Engineer: A valine sits between two acidic residues on a loop of our target, a DUF6894 domain-containing protein from Sphingomonadaceae.

The target sequence is: MPRYFFHLHECGTITPDVEGQELLDDSAAQVEALRLARNIMAGEIEGGRLCLLCRIEVHDAQGTMVMAMPFKDAVVVTGL

The starting nanobody is: EVQLLESGGGEVQPGGSLRLSCAASGFTFSDASLSWYRQAPGKQREWVSVIGSSGKTKYAESVKGRFTISRDNAKNTLYLQMSSLRAEDTAVYYCAKREQTIGYLEIYWGQGTLVTVKP

Modelled complex:
């Protein structure tokens, strides 16, 4: 299975993923990026913060960016 | 319970060297991706270096060629060898663990160790 790398971009810092995960395809990587973004956002909310400009960049084993998952695209915000 | 305890900070002159250590417990150390971060006074925390479970390393551009990250799986210890230190390297240095599984990502932080490079 292809290996995908989930790099976390948070307002002025990057947390690189050097391990990666084997996933079936790009579609599975997109689903994983969505889940990881929501997981991180939940932790931020527990601290009383949320940065919608943060994102996960998904790269393949060749280092090519497959997609980006901005946190604002991982959720639907209502009541604004 | 993940625990990360940094040590080895101190004062050093420009051009000097220091070796930081991070004693780790509460997880399988050899499986972990481990990083160093730093935070200078009045600035945001910035990533410095990472070492993966396979030994793959990456460095921030500002420290390439001067800093070396390493790990000792027998001692559950992460290291940062800093050389050619500059005033701008003055910061509190943090050990960090990236925990990632399907649908889960969390970063665990140590308490930090201060490095001061005197002018």
């Amino acid at each position: 299975m292809p290996r995908y790398f989930f790099h976390l971009h948070e307002c002025g810092t990057i947390t690189p993923d050097v391990e990666g995960q084997e996933l079936l395809d790009d579609s599975a990587a997109q689903v994983e990026a969505l889940r990881l973004a929501r997981n991180i956002m939940a932790g931020e909310i527990e601290g009383g913060r949320l940065c919608l400009l943060c994102r996960i960049e998904v790269h393949d084993a060749q280092g090519t960016m497959v997609m980006a998952m901005p946190f604002k695209d991982a959720v639907v915000v209502t009541g604004l | 319970e993940v625990q990360l305890l940094e040590s080895g900070g101190g004062e050093v002159q420009p051009g000097g060297s220091l070796r930081l250590s991070c004693a780790a417990s509460g997880f399988t150390f050899s499986d972990a991706s481990l990083s160093w971060y730093r935070q200078a006074p009045g600035k945001q925390r910035e990533w410095v270096s990472v070492i993966g479970s396979s030994g793959k390393t990456k460095y921030a551009e500002s420290v390439k060629g001067r800093f070396t990250i390493s790990r000792d799986n027998a001692k559950n210890t992460l290291y940062l060898q800093m050389s050619s230190l500059r005033a701008e390297d003055t910061a509190v240095y943090y050990c960090a663990k990236r925990e990632q599984t399907i649908g889960y990502l969390e970063i665990y932080w140590g308490q930090g160790t201060l490095v001061t490079v005197k002018p």

How do they meet?

Analyst: Every structure and outcome here comes from computational prediction, and nothing is measured. Numbering is sequential along each chain, with no antibody scheme. That valine, target V18, lies against V50 and K58 in the binder's CDR2, while its neighbour E19 meets binder S33 and S53. Framework residues Y37 and W47 hydrogen-bond to a target strand at T15 and T13. CDR3 reaches from that strand to a helix bearing target E32, L36, N39 and I40. Each design is compared with the parent sequence, meaning the best one so far.

Engineer: What happens with S33→H + Q100→V, in CDR1 and CDR3?

Analyst: The modelled interaction gets much weaker. In the parent sequence, S33 rests against target E19, and Q100 grazes target F6, D17, Q21 and L36. This design has no reliable placement, so contacts cannot tell us which change is responsible.

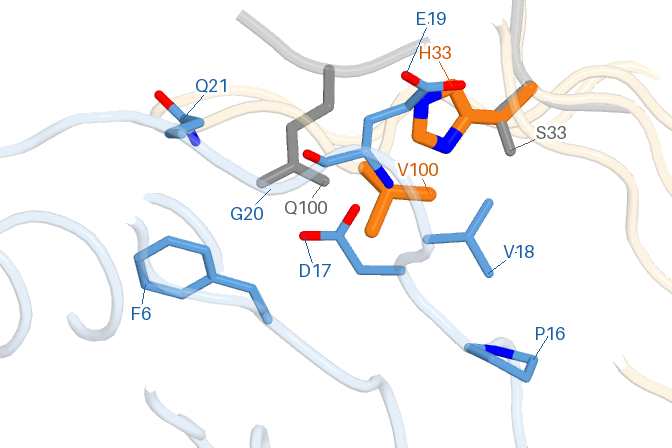
S33→H + Q100→V laid onto the parent pose near target F6 and P16 to Q21, with old side chains gray, new ones orange and target residues blue. Here and below, any dashes link polar atoms that lie close in one sampled model; the text follows the consensus of the predictions, so the two can differ.

Engineer: And T101→S + Y104→V, both in CDR3?

Analyst: The modelled interaction holds about level. Serine keeps threonine's faint contacts with target Q21, E32 and L36. Valine only brushes target L36 and N39, whereas tyrosine lies against N39, so the aromatic ring seems dispensable here. Neither change is kept.

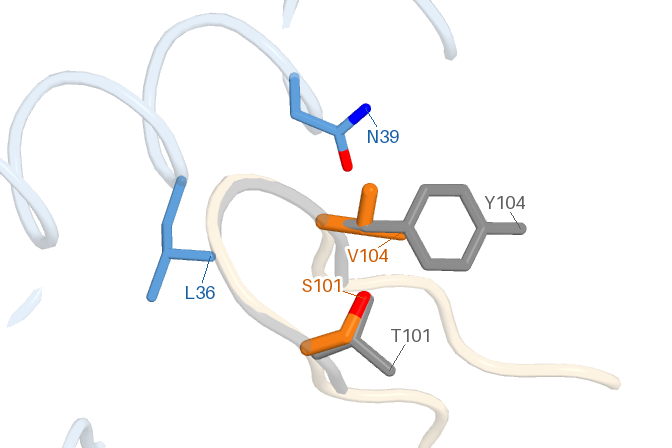
T101→S + Y104→V beside target L36 and N39.

Engineer: What about K58→L in CDR2 + I102→P in CDR3?

Analyst: This pair makes the modelled interaction stronger and joins the parent sequence. Leucine sits against target V18 as lysine does, and may be a better nonpolar partner for it. Proline skims target Q21 and E32, dropping isoleucine's faint contacts with L23 and R35, and might stiffen the loop. Either change could supply the gain.

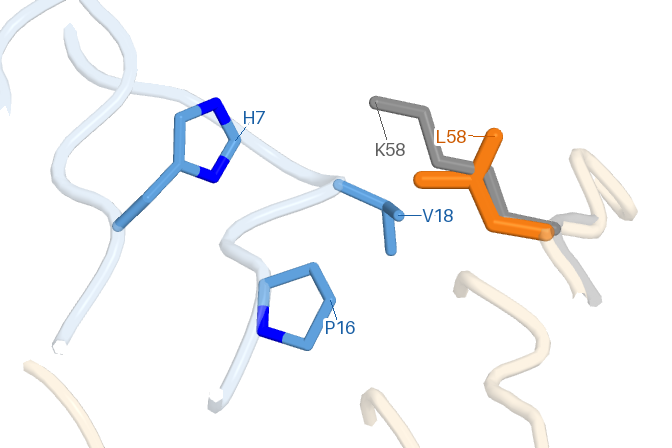
K58→L with target H7, P16 and V18.

Engineer: How does K56→W + G103→N fare, in those same loops?

Analyst: It gives a much weaker modelled interaction. Beforehand, K56 lightly touches target V18, and the backbone of G103 hydrogen-bonds to target E32. Afterwards, no dependable pose emerges. Both changes add bulk, so crowding is plausible at either position.

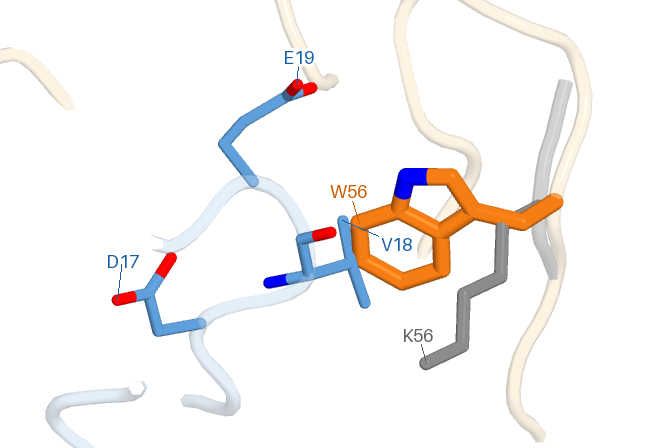
K56→W overlaid on the parent pose by target D17, V18 and E19.

Engineer: What does the charge reversal E106→R do in CDR3?

Analyst: The modelled interaction gets stronger, and R106 is carried forward. Glutamate has no lasting target contact, whereas arginine just reaches target N39, and binder W47 gains packing against target I14. The site is rich in acidic residues, so trading a negative charge for a positive one may help beyond those modest contacts.

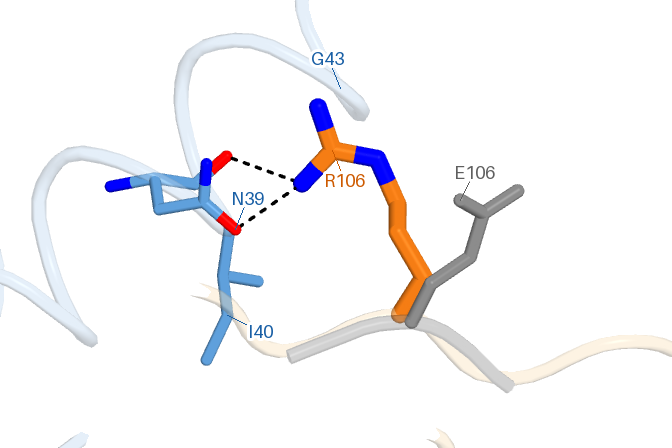
E106→R near target N39, I40 and G43.

Engineer: And S33→T on its own?

Analyst: That weakens the modelled interaction. Threonine hydrogen-bonds to target E19 where serine simply rests against it, and binder K56 settles against target V18. These apparent gains do not explain the loss.

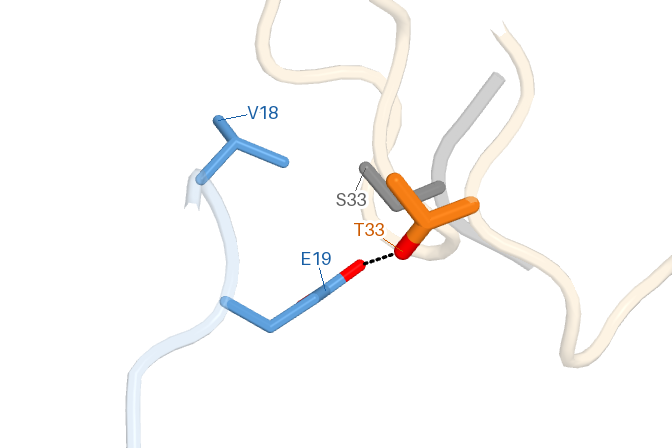
S33→T beside target V18 and E19.

Engineer: What comes of I107→P, toward the end of CDR3?

Analyst: The modelled interaction becomes far weaker, and the binder cannot be placed with confidence. I107 only grazes target T15 in the parent sequence, so the cause may lie in the backbone. Proline removes an amide hydrogen and restricts the chain's angles, which could distort the base of the loop.

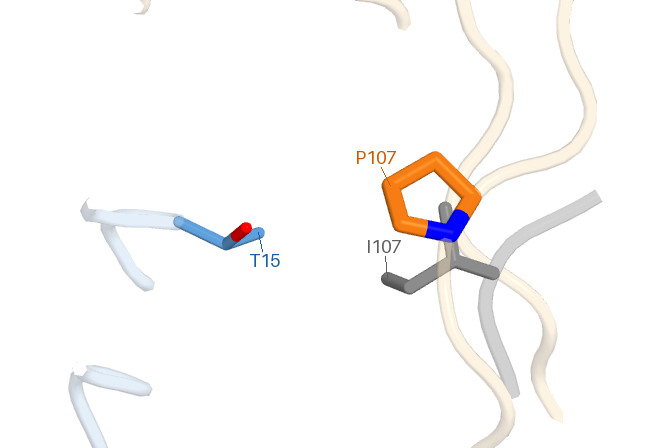
I107→P next to target T15.

Engineer: How about P102→T + G103→W?

Analyst: A much weaker modelled interaction results. The bond from G103 to target E32 disappears, as do proline's light contacts with target Q21, E32 and R35, and both new residues merely brush target N39. Binder L105 loses its backbone bond to N39, while framework Q44 and R45 gain bonds to target C11 and T13. The binder appears to shift, perhaps because tryptophan cannot fit where glycine sits.

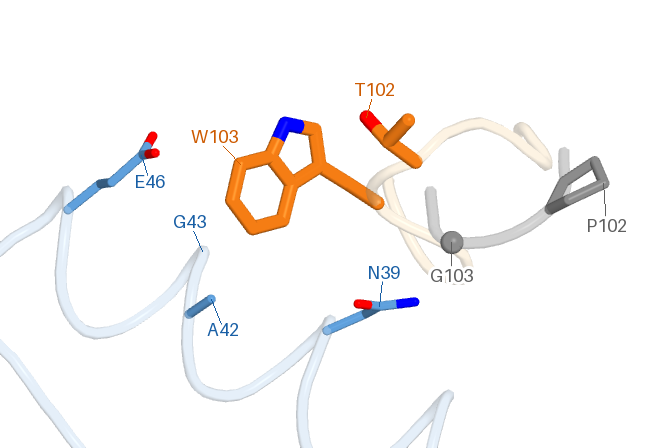
P102→T + G103→W near target N39, A42, G43 and E46, with the old binder laid onto the new pose.

Engineer: What does L58→V do in CDR2?

Analyst: It leaves the modelled interaction essentially unchanged, and leucine stays. The shorter valine has only a glancing contact with target V18, which suggests that leucine's closer packing is not essential.

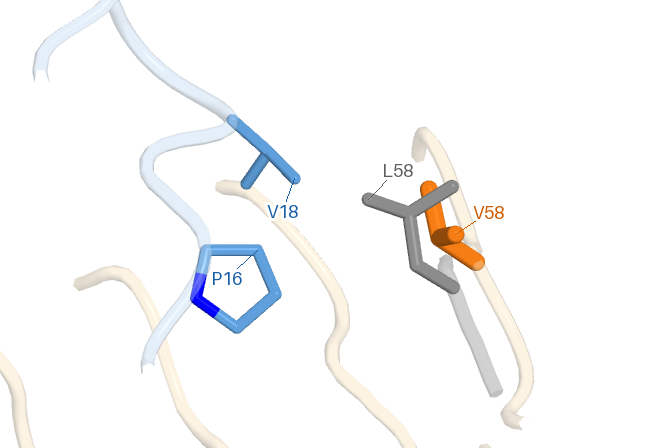
L58→V with target P16 and V18.

Engineer: And S33→R in CDR1?

Analyst: The modelled interaction gets weaker. Arginine keeps the packing against target E19 and adds salt bridges to D17 and E19, so the contacts alone do not account for it. Confining a long side chain and stripping water from the charges may cost more than the bridges return.

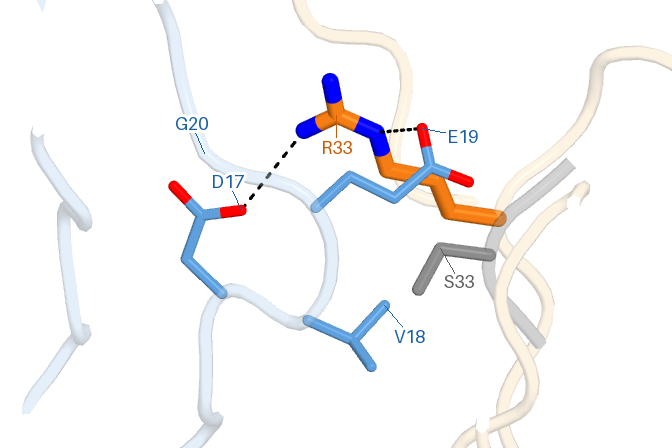
S33→R by target D17, V18, E19 and G20.

Engineer: What about G103→K alone?

Analyst: The modelled interaction weakens sharply. Glycine's backbone bond to target E32 gives way to a complex with no trustworthy pose, even though lysine's charge complements E32. This design isolates position 103, and suggests that it needs glycine's small size or unusual backbone freedom.

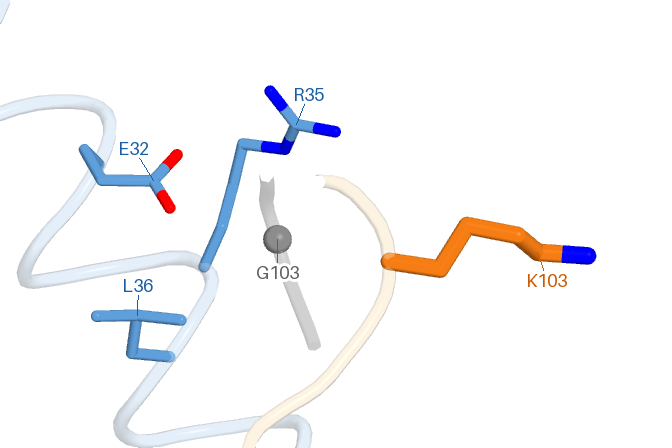
G103→K overlaid on the parent pose near target E32, R35 and L36.

Engineer: How does R98→L fare, early in CDR3?

Analyst: There is little difference in the modelled interaction, so the parent sequence keeps arginine. R98 hydrogen-bonds to the target backbone at F6, T15 and P16 and lies against D17, while leucine simply packs against T15. Binder Y37 loses its own packing there. Arginine's bonds may only just repay the cost of removing its charge from water.

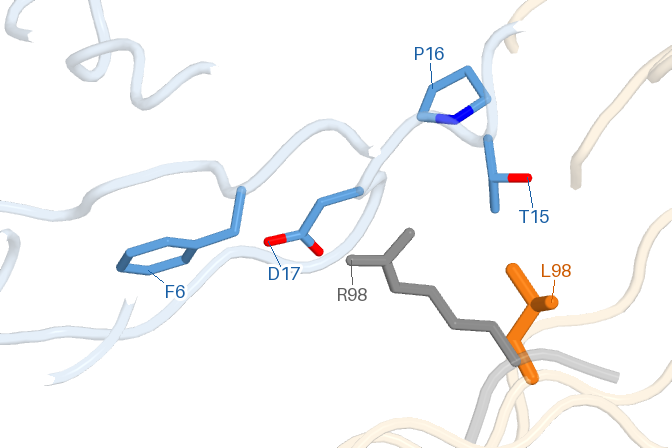
R98→L among target F6, T15, P16 and D17.

Engineer: And R98→D + Q100→M?

Analyst: Together they make the modelled interaction much weaker. Aspartate holds none of arginine's contacts, although methionine packs against target D17, which glutamine only skims. Binder W47 also loses its backbone bond to target T13. Repulsion between the new aspartate and target D17 is a reasonable guess, but methionine's share is unknown.

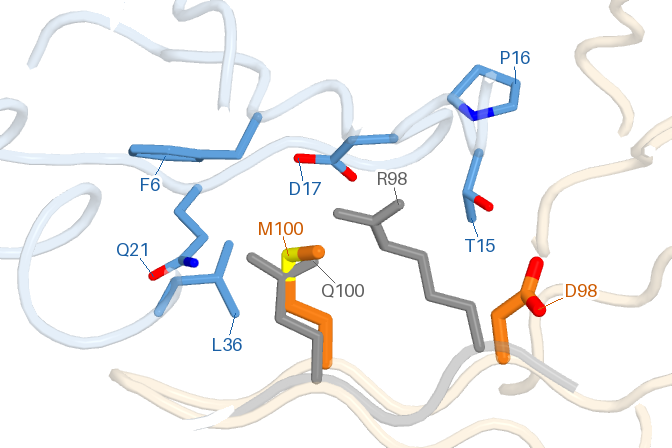
R98→D + Q100→M with target F6, T15, P16, D17, Q21 and L36.

Engineer: What follows from P102→I + R106→L?

Analyst: The modelled interaction comes out weaker. Isoleucine adds a faint contact with target L23 to those proline makes, and leucine brushes target N39 as arginine does. Such similar contacts explain little; lost loop stiffness or lost positive charge could be the cause.

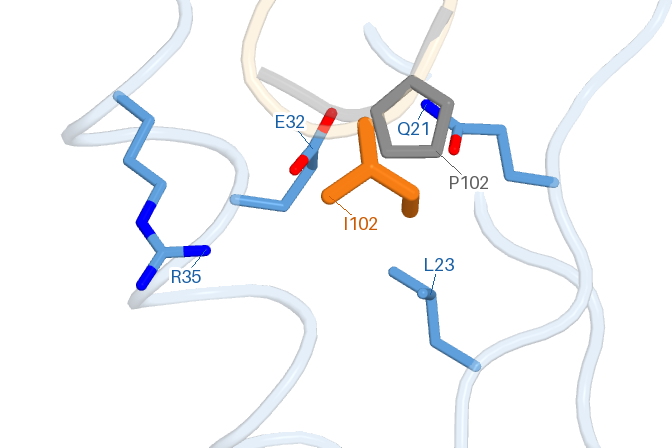
P102→I near target Q21, L23, E32 and R35.

Engineer: What about Q100→R + T101→S?

Analyst: The modelled interaction gets stronger, and both changes enter the parent sequence. Where glutamine makes only passing contacts, R100 forms a salt bridge with target E32, hydrogen-bonds to Q21 and lies against L36. S101 still grazes target E32 but no longer L36, and binder S33, Y37 and W47 each lose some packing. Arginine's long stem and charged tip seem suited to this mixed patch, though no design tests it alone.

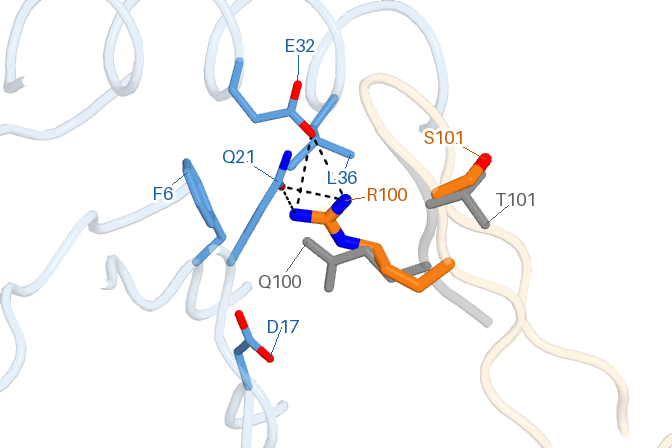
Q100→R + T101→S with target F6, D17, Q21, E32 and L36.

Engineer: And L105→V, further along CDR3?

Analyst: It leaves the modelled interaction far weaker. Valine retains the backbone bond to target N39 and the packing against I40, and even adds L36. However, binder R106, which hydrogen-bonds to both the backbone and side chain of target N39 in this parent sequence, loses those bonds. A shorter residue that branches close to the backbone may reposition its neighbour.

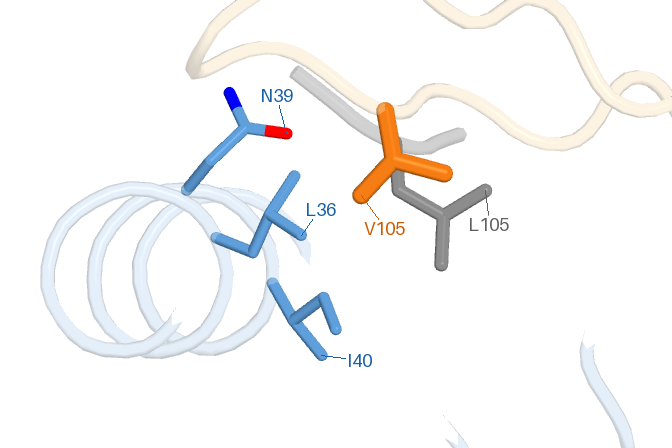
L105→V beside target L36, N39 and I40.

Engineer: How does P102→R + Y104→V turn out?

Analyst: The modelled interaction gets much weaker, with no convincing pose. In the parent sequence, P102 lightly touches target Q21 and E32, and Y104 does the same with L36 and N39. Valine at 104 is tolerated in an earlier design, which casts suspicion on arginine at 102, although the surrounding loop now differs.

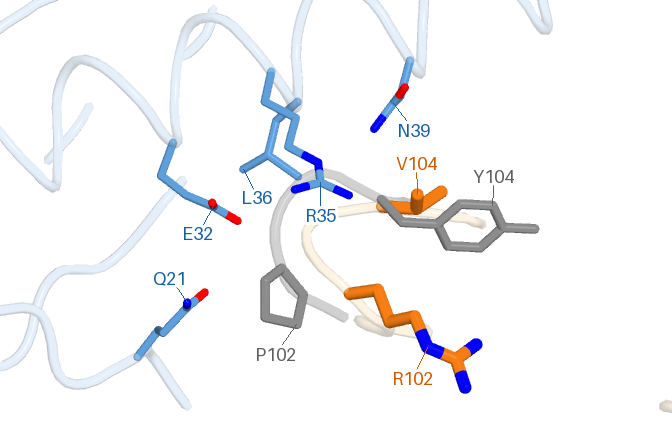
P102→R + Y104→V near target Q21, E32, R35, L36 and N39.

Engineer: What about G52→A in CDR2 + G103→E?

Analyst: This pair greatly weakens the modelled interaction and leaves the placement uncertain. In the parent sequence, G52 skims target V18 and E19, and G103 bonds to target E32. Glutamate would bring bulk and a like charge to E32. That fits the other replacements of G103, though alanine may contribute too.

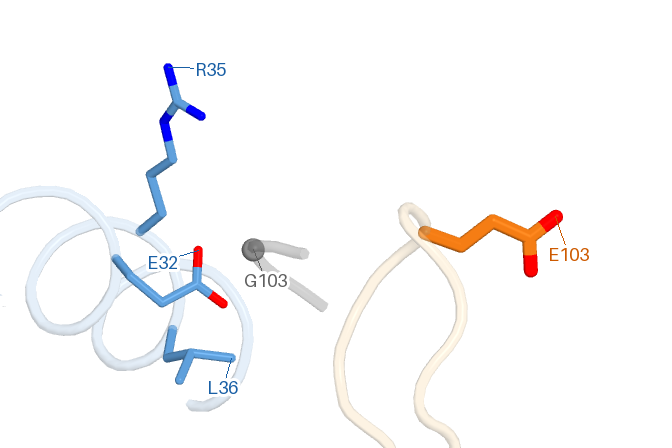
G103→E overlaid on the parent pose by target E32, R35 and L36.

Engineer: And R98→L on the current parent sequence?

Analyst: The modelled interaction gets much stronger, and the change is kept. Here arginine bonds to the backbone of target P16 and both packs and forms a salt bridge with D17. Leucine exchanges these for packing against target T15, while binder W47 regains target I14 and binder S54 gains hydrogen bonds to target E19. The same change is neutral without Q100→R + T101→S. Perhaps, with R100 nearby, a second positive charge becomes a burden and leucine lets the interface settle.

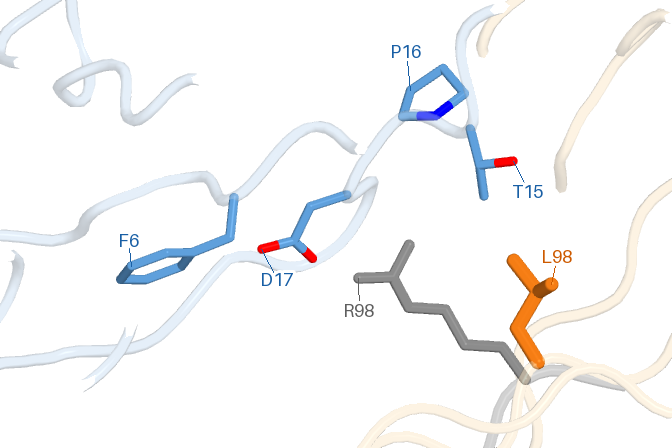
R98→L with target F6, T15, P16 and D17.

Engineer: Which design is best overall?

Analyst: The one carrying K58→L + R98→L + Q100→R + T101→S + I102→P + E106→R. Its modelled interaction is much stronger than the starting nanobody's, and its interface is predicted with confidence.

Its sequence is: EVQLLESGGGEVQPGGSLRLSCAASGFTFSDASLSWYRQAPGKQREWVSVIGSSGKTLYAESVKGRFTISRDNAKNTLYLQMSSLRAEDTAVYYCAKLERSPGYLRIYWGQGTLVTVKP

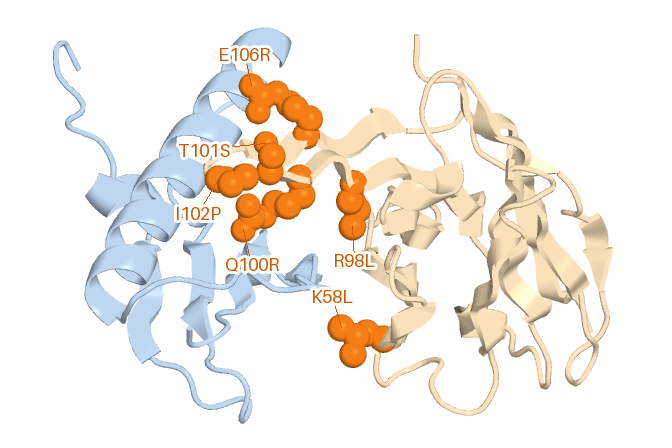
The whole final complex, with the target pale blue, the binder pale orange and side chains that differ from the start as orange spheres.

Engineer: So what does this target want from a binder?

Analyst: Along the target strand, the predictions favor aromatic Y37 and W47 bonding to T15 and T13, with leucine at binder position 98 once R100 and S101 are present. At the target loop, they favor nonpolar packing around V18 from binder V50, L58 and K56, and small polar S53 and S54 bonding to E19. Along the helix, they favor binder R100 and G103 at target E32, L105 against target I40, and R106 bonding to target N39, with proline at 102 possibly steadying CDR3.

They disfavor replacing G103, shortening L105 to valine, putting proline at 107 and enlarging S33, even when that adds salt bridges. Aspartate at 98 and arginine at 102 are also suspect, though each appears only in a pair. Extra contacts do not reliably strengthen the modelled interaction, and a neutral change can become valuable once its neighbours change.